User: What chemical problem does a nanobody face at this site on the acyl carrier protein of Nocardia cyriacigeorgica?

Target: MRVAQSAPVPAHGRLAGVPEAQRGEIVLDMVRAQAAAVLGHDSGEDIRPDQRFDEIGFDSLGGVEFRNRLSKTTGVQLPSTLLFDHPTPAAVAALVLAKLAPP

Starting nanobody: QVQLAESGGGLVQAGGSLRLSCAASGRGFSKYSMGWFRQAPGKERDFVAGISRGGRMTYYADSVKGRFTITRDNYKNTLYLQMDSLKPEDTAVYYCKGQEFDSGGTPKDGVWGQGTLVTVSS

Backbone model:
């Protein structure tokens, strides 16, 4: 059992106090968890960072659900073309990190 | 590596239909995510529709949703755009684009066709 709990807290709260170099792993894990949830998996462990969403079982409806869930969880506005332009969990995580950083 | 050539543009009355084709030559069509973009005079090139390399996921700009349908045939190396219920504001040069990504999901340089003109008269 994992001891750490993540309440329904905006991404900024989950990243508070985390060094910049380590934020990427946390965001990637969030992305993988949301993808797993859309696919009905128990965890993100089977979602490889370099695997394309259209190859792990997403269809267009799954892509919309994923974008909505991730936007809600991270507090980041995400484009409707998210998975067209960012086809892997790693690419999506990079985008989310960029949007969480100051301009 | 892949070369793209659009066809099927022309003049059509408002409310009419056209089907655009984008023929690919060279190798690797099936490895590209494909999209249609359009550029009206004096405007920037805008996204119209996209489709994943396997065809499972499609994407549409809000302005064309419900009227346009993107499909691909990886055996014929061809991308299609069926355009129904055309409006004068759909008038533009339409381009197809192939986009390949590295293993990290970073886009490589895209490949563009030369464009095909669609004119919708009222």
């Amino acid at each position: 059992m994992r001891v750490a709990q993540s309440a329904p807290v905006p991404a900024h709260g989950r990243l508070a106090g985390v060094p910049e170099a380590q934020r990427g792993e946390i965001v990637l894990d969030m992305v993988r968890a949301q993808a797993a949830a859309v696919l009905g998996h128990d965890s993100g462990e089977d979602i490889r960072p370099d695997q394309r969403f259209d190859e792990i079982g997403f269809d267009s409806l799954g892509g919309v659900e994923f974008r909505n869930r991730l936007s809600k969880t991270t507090g980041v506005q995400l484009p409707s073309t998210l998975l067209f332009d960012h086809p892997t969990p790693a690419a999506v995580a990079a985008l989310v990190l960029a949007k969480l950083a100051p301009p | 590596q892949v070369q793209l050539a659009e066809s099927g543009g022309g003049l059509v009355q408002a409310g009419g239909s056209l089907r655009l084709s984008c023929a690919a030559s060279g190798r690797g069509f099936s490895k590209y995510s494909m999209g249609w973009f359009r550029q009206a005079p004096g405007k920037e090139r805008d996204f119209v529709a996209g489709i994943s390399r396997g065809g499972r996921m499609t994407y549409y700009a809000d302005s064309v949703k419900g009227r346009f349908t993107i499909t691909r045939d990886n055996y014929k190396n061809t991308l299609y755009l069926q355009m129904d219920s055309l409006k004068p504001e759909d008038t533009a040069v339409y381009y197809c684009k192939g986009q390949e990504f590295d293993s990290g999901g970073t886009p490589k340089d895209g490949v563009w066709g030369q464009g095909t003109l669609v004119t919708v008269s009222s």

Advisor: It must cover exposed hydrophobic side chains while accommodating the charges around them. Nothing here is measured in a lab; structures and outcomes are all computed. Numbering is sequential along each chain, and residues are the binder's unless marked as the target's.

Initially, F47, M57 and Y59 lie against the patch around target L83 and F84, and F101 rests on target D85 and P87. R53 forms a salt bridge with target E55, close to the like charge of target R52.

User: Do I51→K, M57→K and Y59→F together raise, lower or preserve predicted binding?

Advisor: They lower predicted binding sharply, leaving no reliable pose. M57 normally nestles against target F53, D54, F58, D59 and L83, where burying lysine's charge could be costly, but this round cannot separate the substitutions.

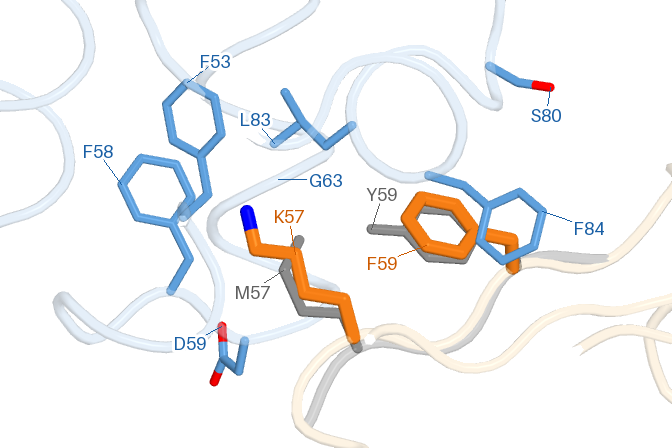
M57→K and Y59→F near target F58, L83 and F84, with old side chains gray, new ones orange and target residues blue. These views use one predicted model apiece and draw its polar contacts as dashes; the text counts only contacts that most of the models share.

User: Is the I51→L, Y59→F and S103→D variant worth pursuing?

Advisor: Yes, it is predicted to bind better and becomes the parent sequence. In CDR2, F59 still covers target L83 and F84, giving up tyrosine's hydrogen bond to the F84 backbone. L51 only grazes target F84, as I51 does, while D103 in CDR3 skims target D50 and now T88. No single substitution can claim the gain.

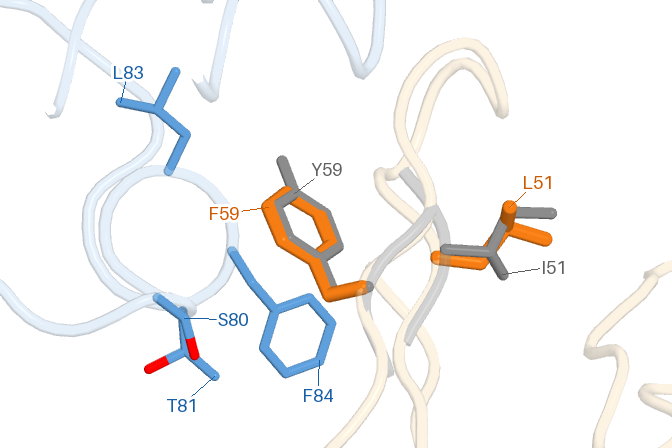
Y59→F and I51→L near target L83 and F84.

User: Would you expect G50→S to help engage the target?

Advisor: No, it is expected to hinder engagement severely, and no credible pose emerges. G50 in CDR2 just reaches target F84, so even a small side chain may crowd that ring.

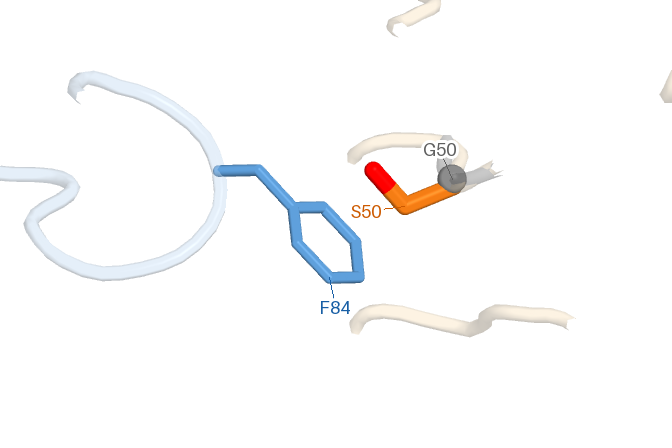
G50→S beside target F84.

User: Is the binder predicted to be worse than the parent sequence after F59→I?

Advisor: Yes, it is predicted to bind far worse, without a dependable pose. Isoleucine is hydrophobic too, but its branched shape probably cannot replace a flat ring against target L83 and F84.

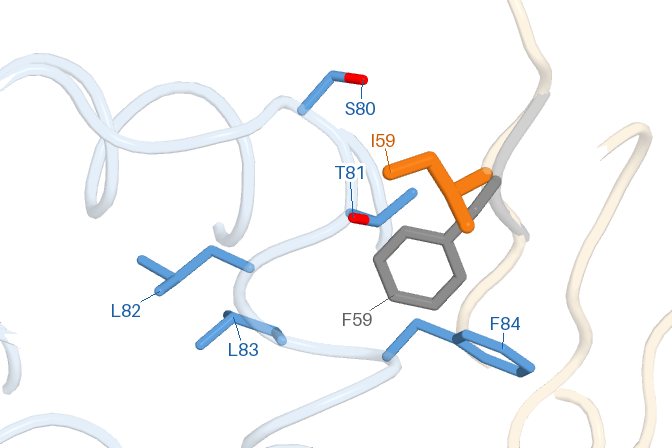
F59→I near target L83 and F84.

User: Does G105→R undermine what the parent sequence does well?

Advisor: Yes, heavily, in the prediction. G105 in CDR3 brushes target P87, T88 and A91, whereas arginine reaches only A91. Such light contacts hardly explain the drop; the loop may need glycine's flexibility.

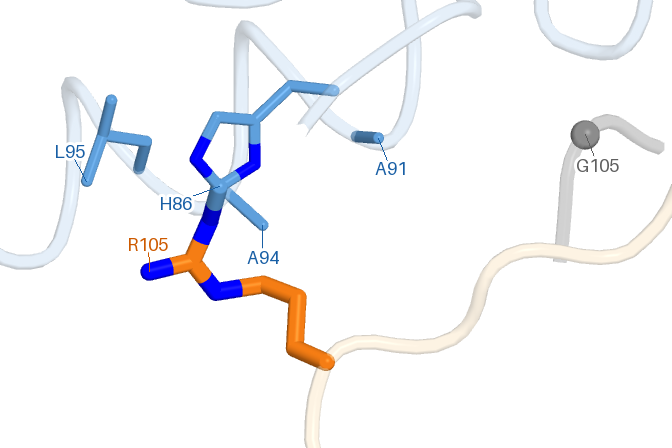
G105→R near target H86 and A91.

User: Is the G35→Y variant predicted to bind more weakly or more strongly?

Advisor: Much more weakly, by prediction, with no trustworthy pose. G35 in CDR1 also borders target F84, and tyrosine plausibly fills space that this ring needs.

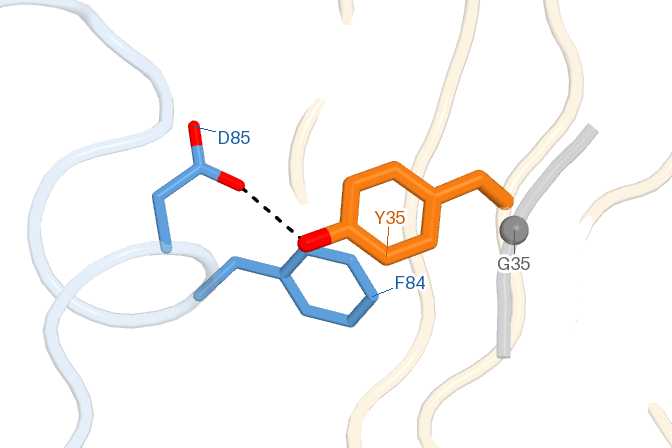
G35→Y near target F84 and D85.

User: What do R56→T, F59→L and G105→S together do to predicted binding?

Advisor: They lower it greatly in the prediction, and the pose becomes uncertain. The variant removes R56, which lies against target D54 and hydrogen-bonds to its backbone, along with the ring at 59 and the glycine at 105. Any of these could contribute.

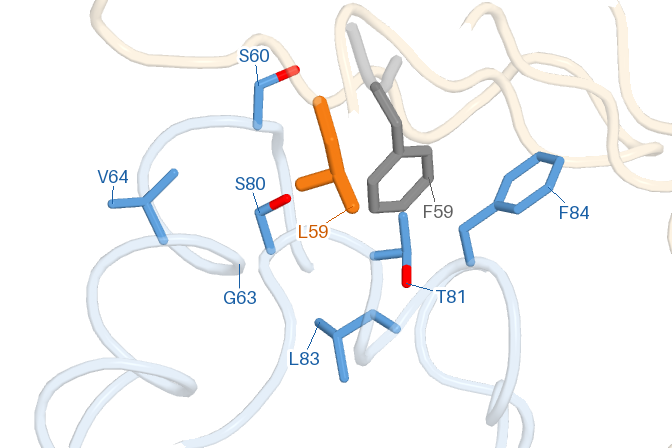
F59→L near target L83 and F84.

User: Is R56→V with F59→L and D103→N worth pursuing?

Advisor: No, predicted binding is far worse, again with no convincing pose. The charges near target D54 and D50 both go. Losing the ring at 59 is a suspect, given the isoleucine result, though leucine is not isolated here.

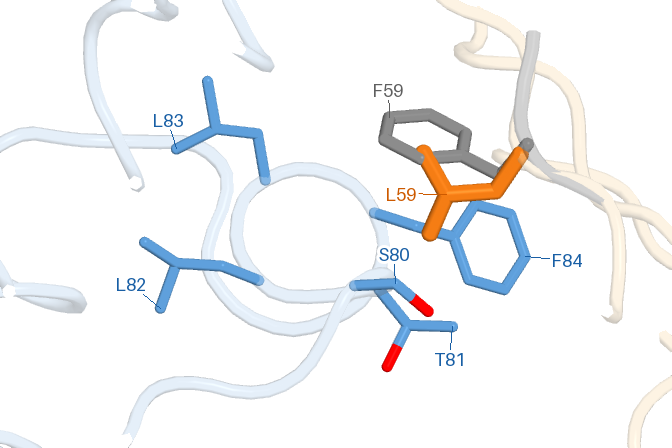
F59→L beside target T81, L83 and F84.

User: Should S33→D help the binder engage?

Advisor: Yes, it is expected to help, and it joins the parent sequence. Before the substitution, S33 in CDR1 merely skims target F84; aspartate forms a salt bridge with target R52. That pairing apparently outweighs a lost hydrogen bond between the G54 backbone and target D54, and may ease repulsion between binder R53 and target R52.

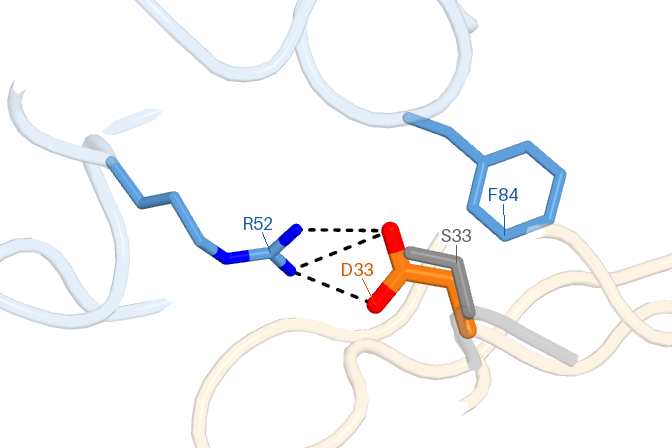
S33→D near target R52 and F84.

User: Is F101→M expected to make this a worse binder?

Advisor: Yes, far worse by prediction. Methionine in this CDR3 position keeps contact with target P87 but loses D85, suggesting that a flexible chain cannot match the ring's broad face.

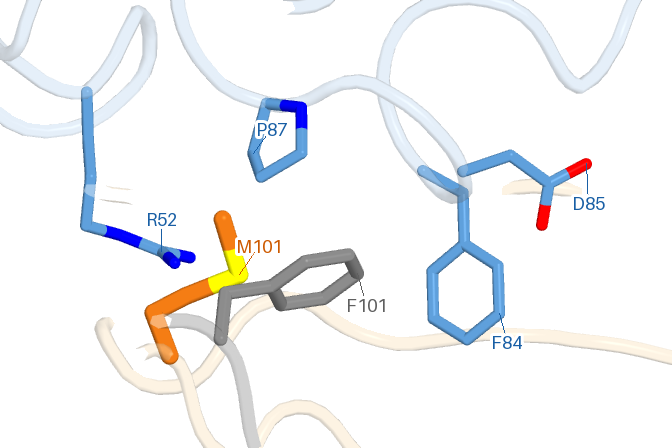
F101→M near target D85 and P87.

User: Do L51→W, T58→D and F59→Y undermine the parent sequence?

Advisor: Yes, predicted binding falls steeply. Yet W51 still grazes target F84, D58 keeps both backbone and side-chain hydrogen bonding to target S60, and Y59 covers target L83 and F84. The contacts do not explain this loss.

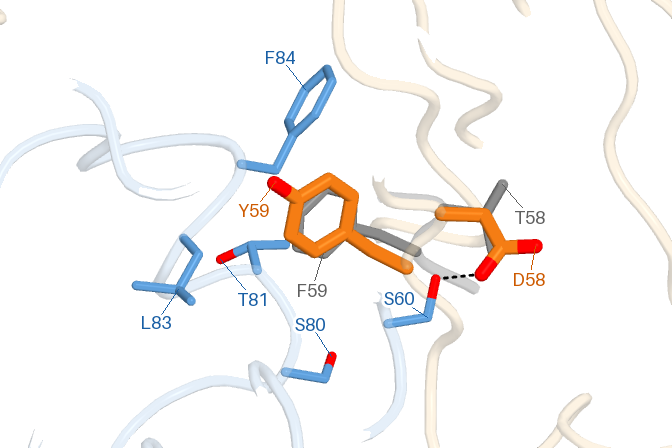
F59→Y and T58→D near target S60, L83 and F84.

User: Would F59→W make predicted binding weaker or stronger?

Advisor: Stronger, as modelled, and W59 enters the parent sequence. It meets the same target L83 and F84, and its larger ring system presumably covers them more fully. The gain comes despite R56 no longer resting against target D54.

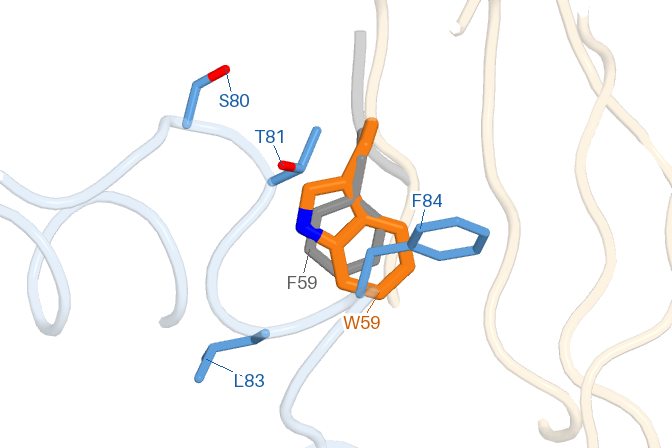
F59→W near target L83 and F84.

User: Does D103→S raise, lower or preserve predicted binding?

Advisor: It roughly preserves predicted binding, so D103 stays. Serine still brushes target D50 but no longer T88, and the G104 backbone loses its hydrogen bond to target T88. Neither that bond nor the charge seems essential.

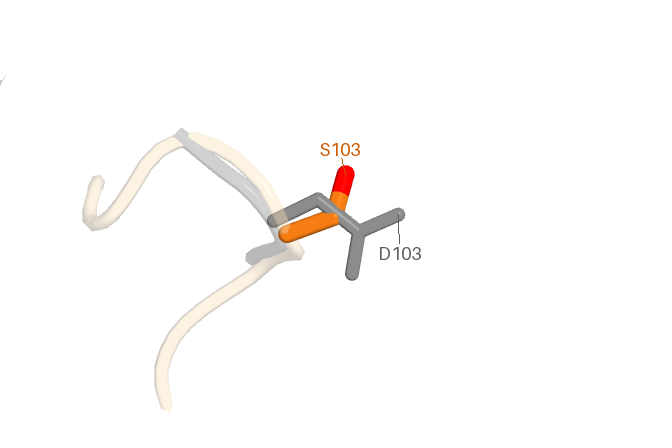
D103→S, with no target residue close enough to draw.

User: Is the M34→R, G50→E and W59→Y variant worth pursuing?

Advisor: No, it is predicted to bind far worse and has no reliable pose. M34 and G50 both border target F84, an unwelcoming neighbor for charges, and the ring covering it shrinks. G50→E is a plausible culprit, since even serine fares poorly there, but blame cannot be assigned.

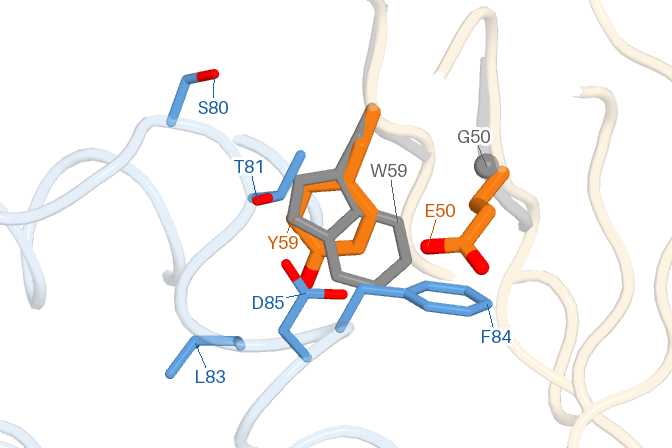
W59→Y and G50→E near target L83, F84 and D85.

User: Would you expect F101→N to help?

Advisor: No, it is expected to hinder engagement badly. Like methionine, asparagine keeps target P87 and loses D85, and the G104 hydrogen bond to target T88 also goes. New contacts from S52 to target D54 and Q99 to target F84 apparently cannot make up for the ring.

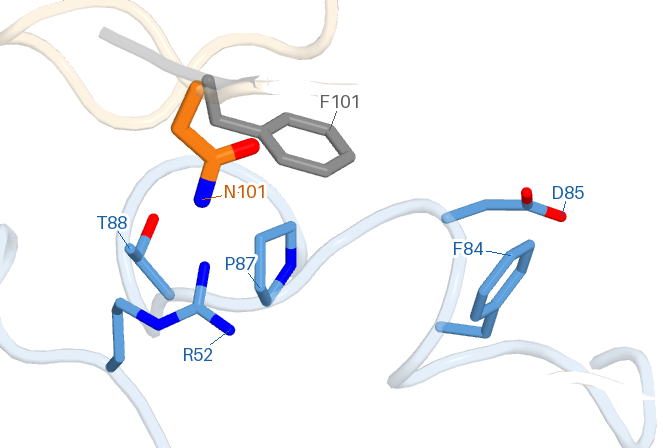
F101→N near target D85, P87 and T88.

User: Is the binder predicted to be worse after R56→F?

Advisor: No, predicted binding is about the same, and R56 stays. Arginine's hydrogen bond to the target F58 backbone gives way to glancing contacts with target D54, F58, D59 and S60. Meanwhile S52 hydrogen-bonds to target D54 and M57 reaches target F53, perhaps compensating.

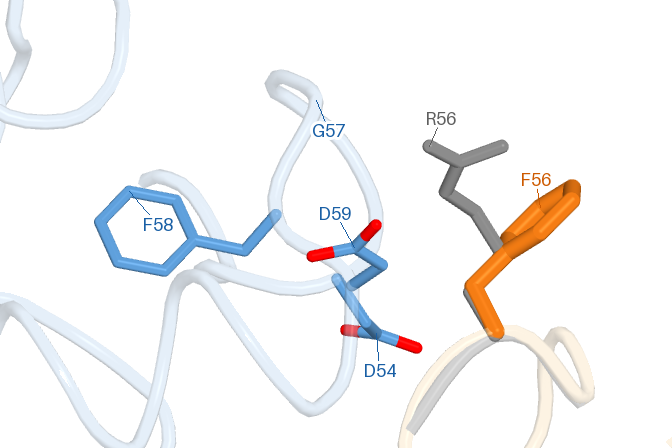
R56→F near target D54, F58 and D59.

User: Does G104→R undermine the parent sequence?

Advisor: No, it keeps pace in the prediction, though it is not carried forward. The hydrogen bond to target T88 comes from this CDR3 residue's backbone, so arginine retains it while adding no contact of its own.

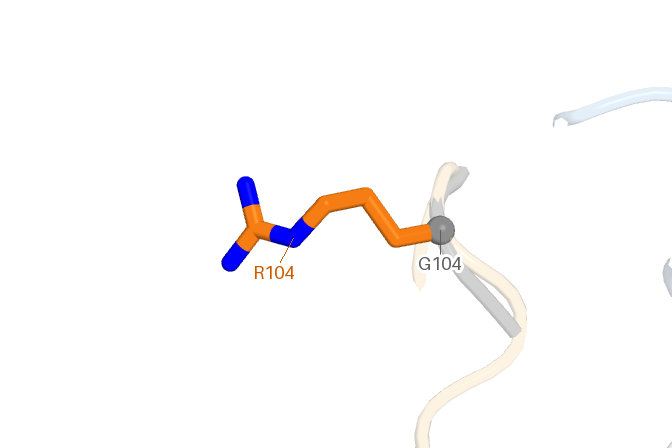
G104→R, with no target residue close enough to draw.

User: Which design is best overall?

Advisor: The one carrying S33→D, I51→L, F59→W and S103→D. It is predicted to bind far better than the starting nanobody, with a confidently modelled interface.

Final sequence: QVQLAESGGGLVQAGGSLRLSCAASGRGFSKYDMGWFRQAPGKERDFVAGLSRGGRMTWYADSVKGRFTITRDNYKNTLYLQMDSLKPEDTAVYYCKGQEFDDGGTPKDGVWGQGTLVTVSS

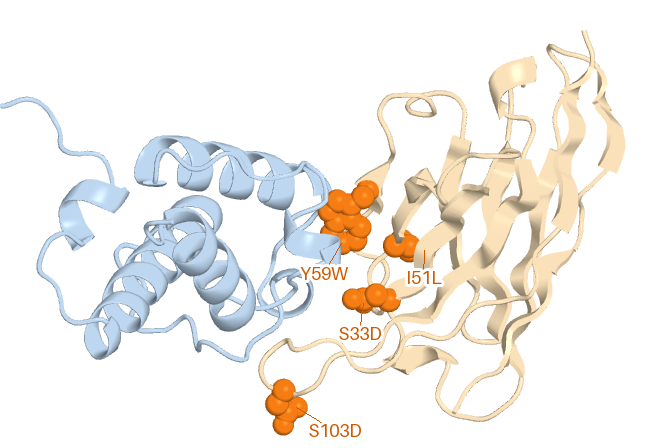
The final complex, with the target pale blue, the binder pale orange and the substituted side chains as orange spheres.

User: What does this target want from a binder?

Advisor: The predictions favor an aromatic ring at 59, with tryptophan the best tried, over target L83 and F84. They also favor phenylalanine at 101 against target D85 and P87, and aspartate at 33 to pair with target R52. Supporting contacts, none tested by a lone substitution, run from F47 to target T81 and F84, R53 to target E55, M57 to target F58 and L83, and T58 to target S60.

Positions 56, 103 and 104 each tolerate the one replacement tried alone. The predictions argue against aliphatic side chains at 59, losing the ring at 101, and replacing the glycines at 35, 50 and 105, even though those glycines scarcely contact the target.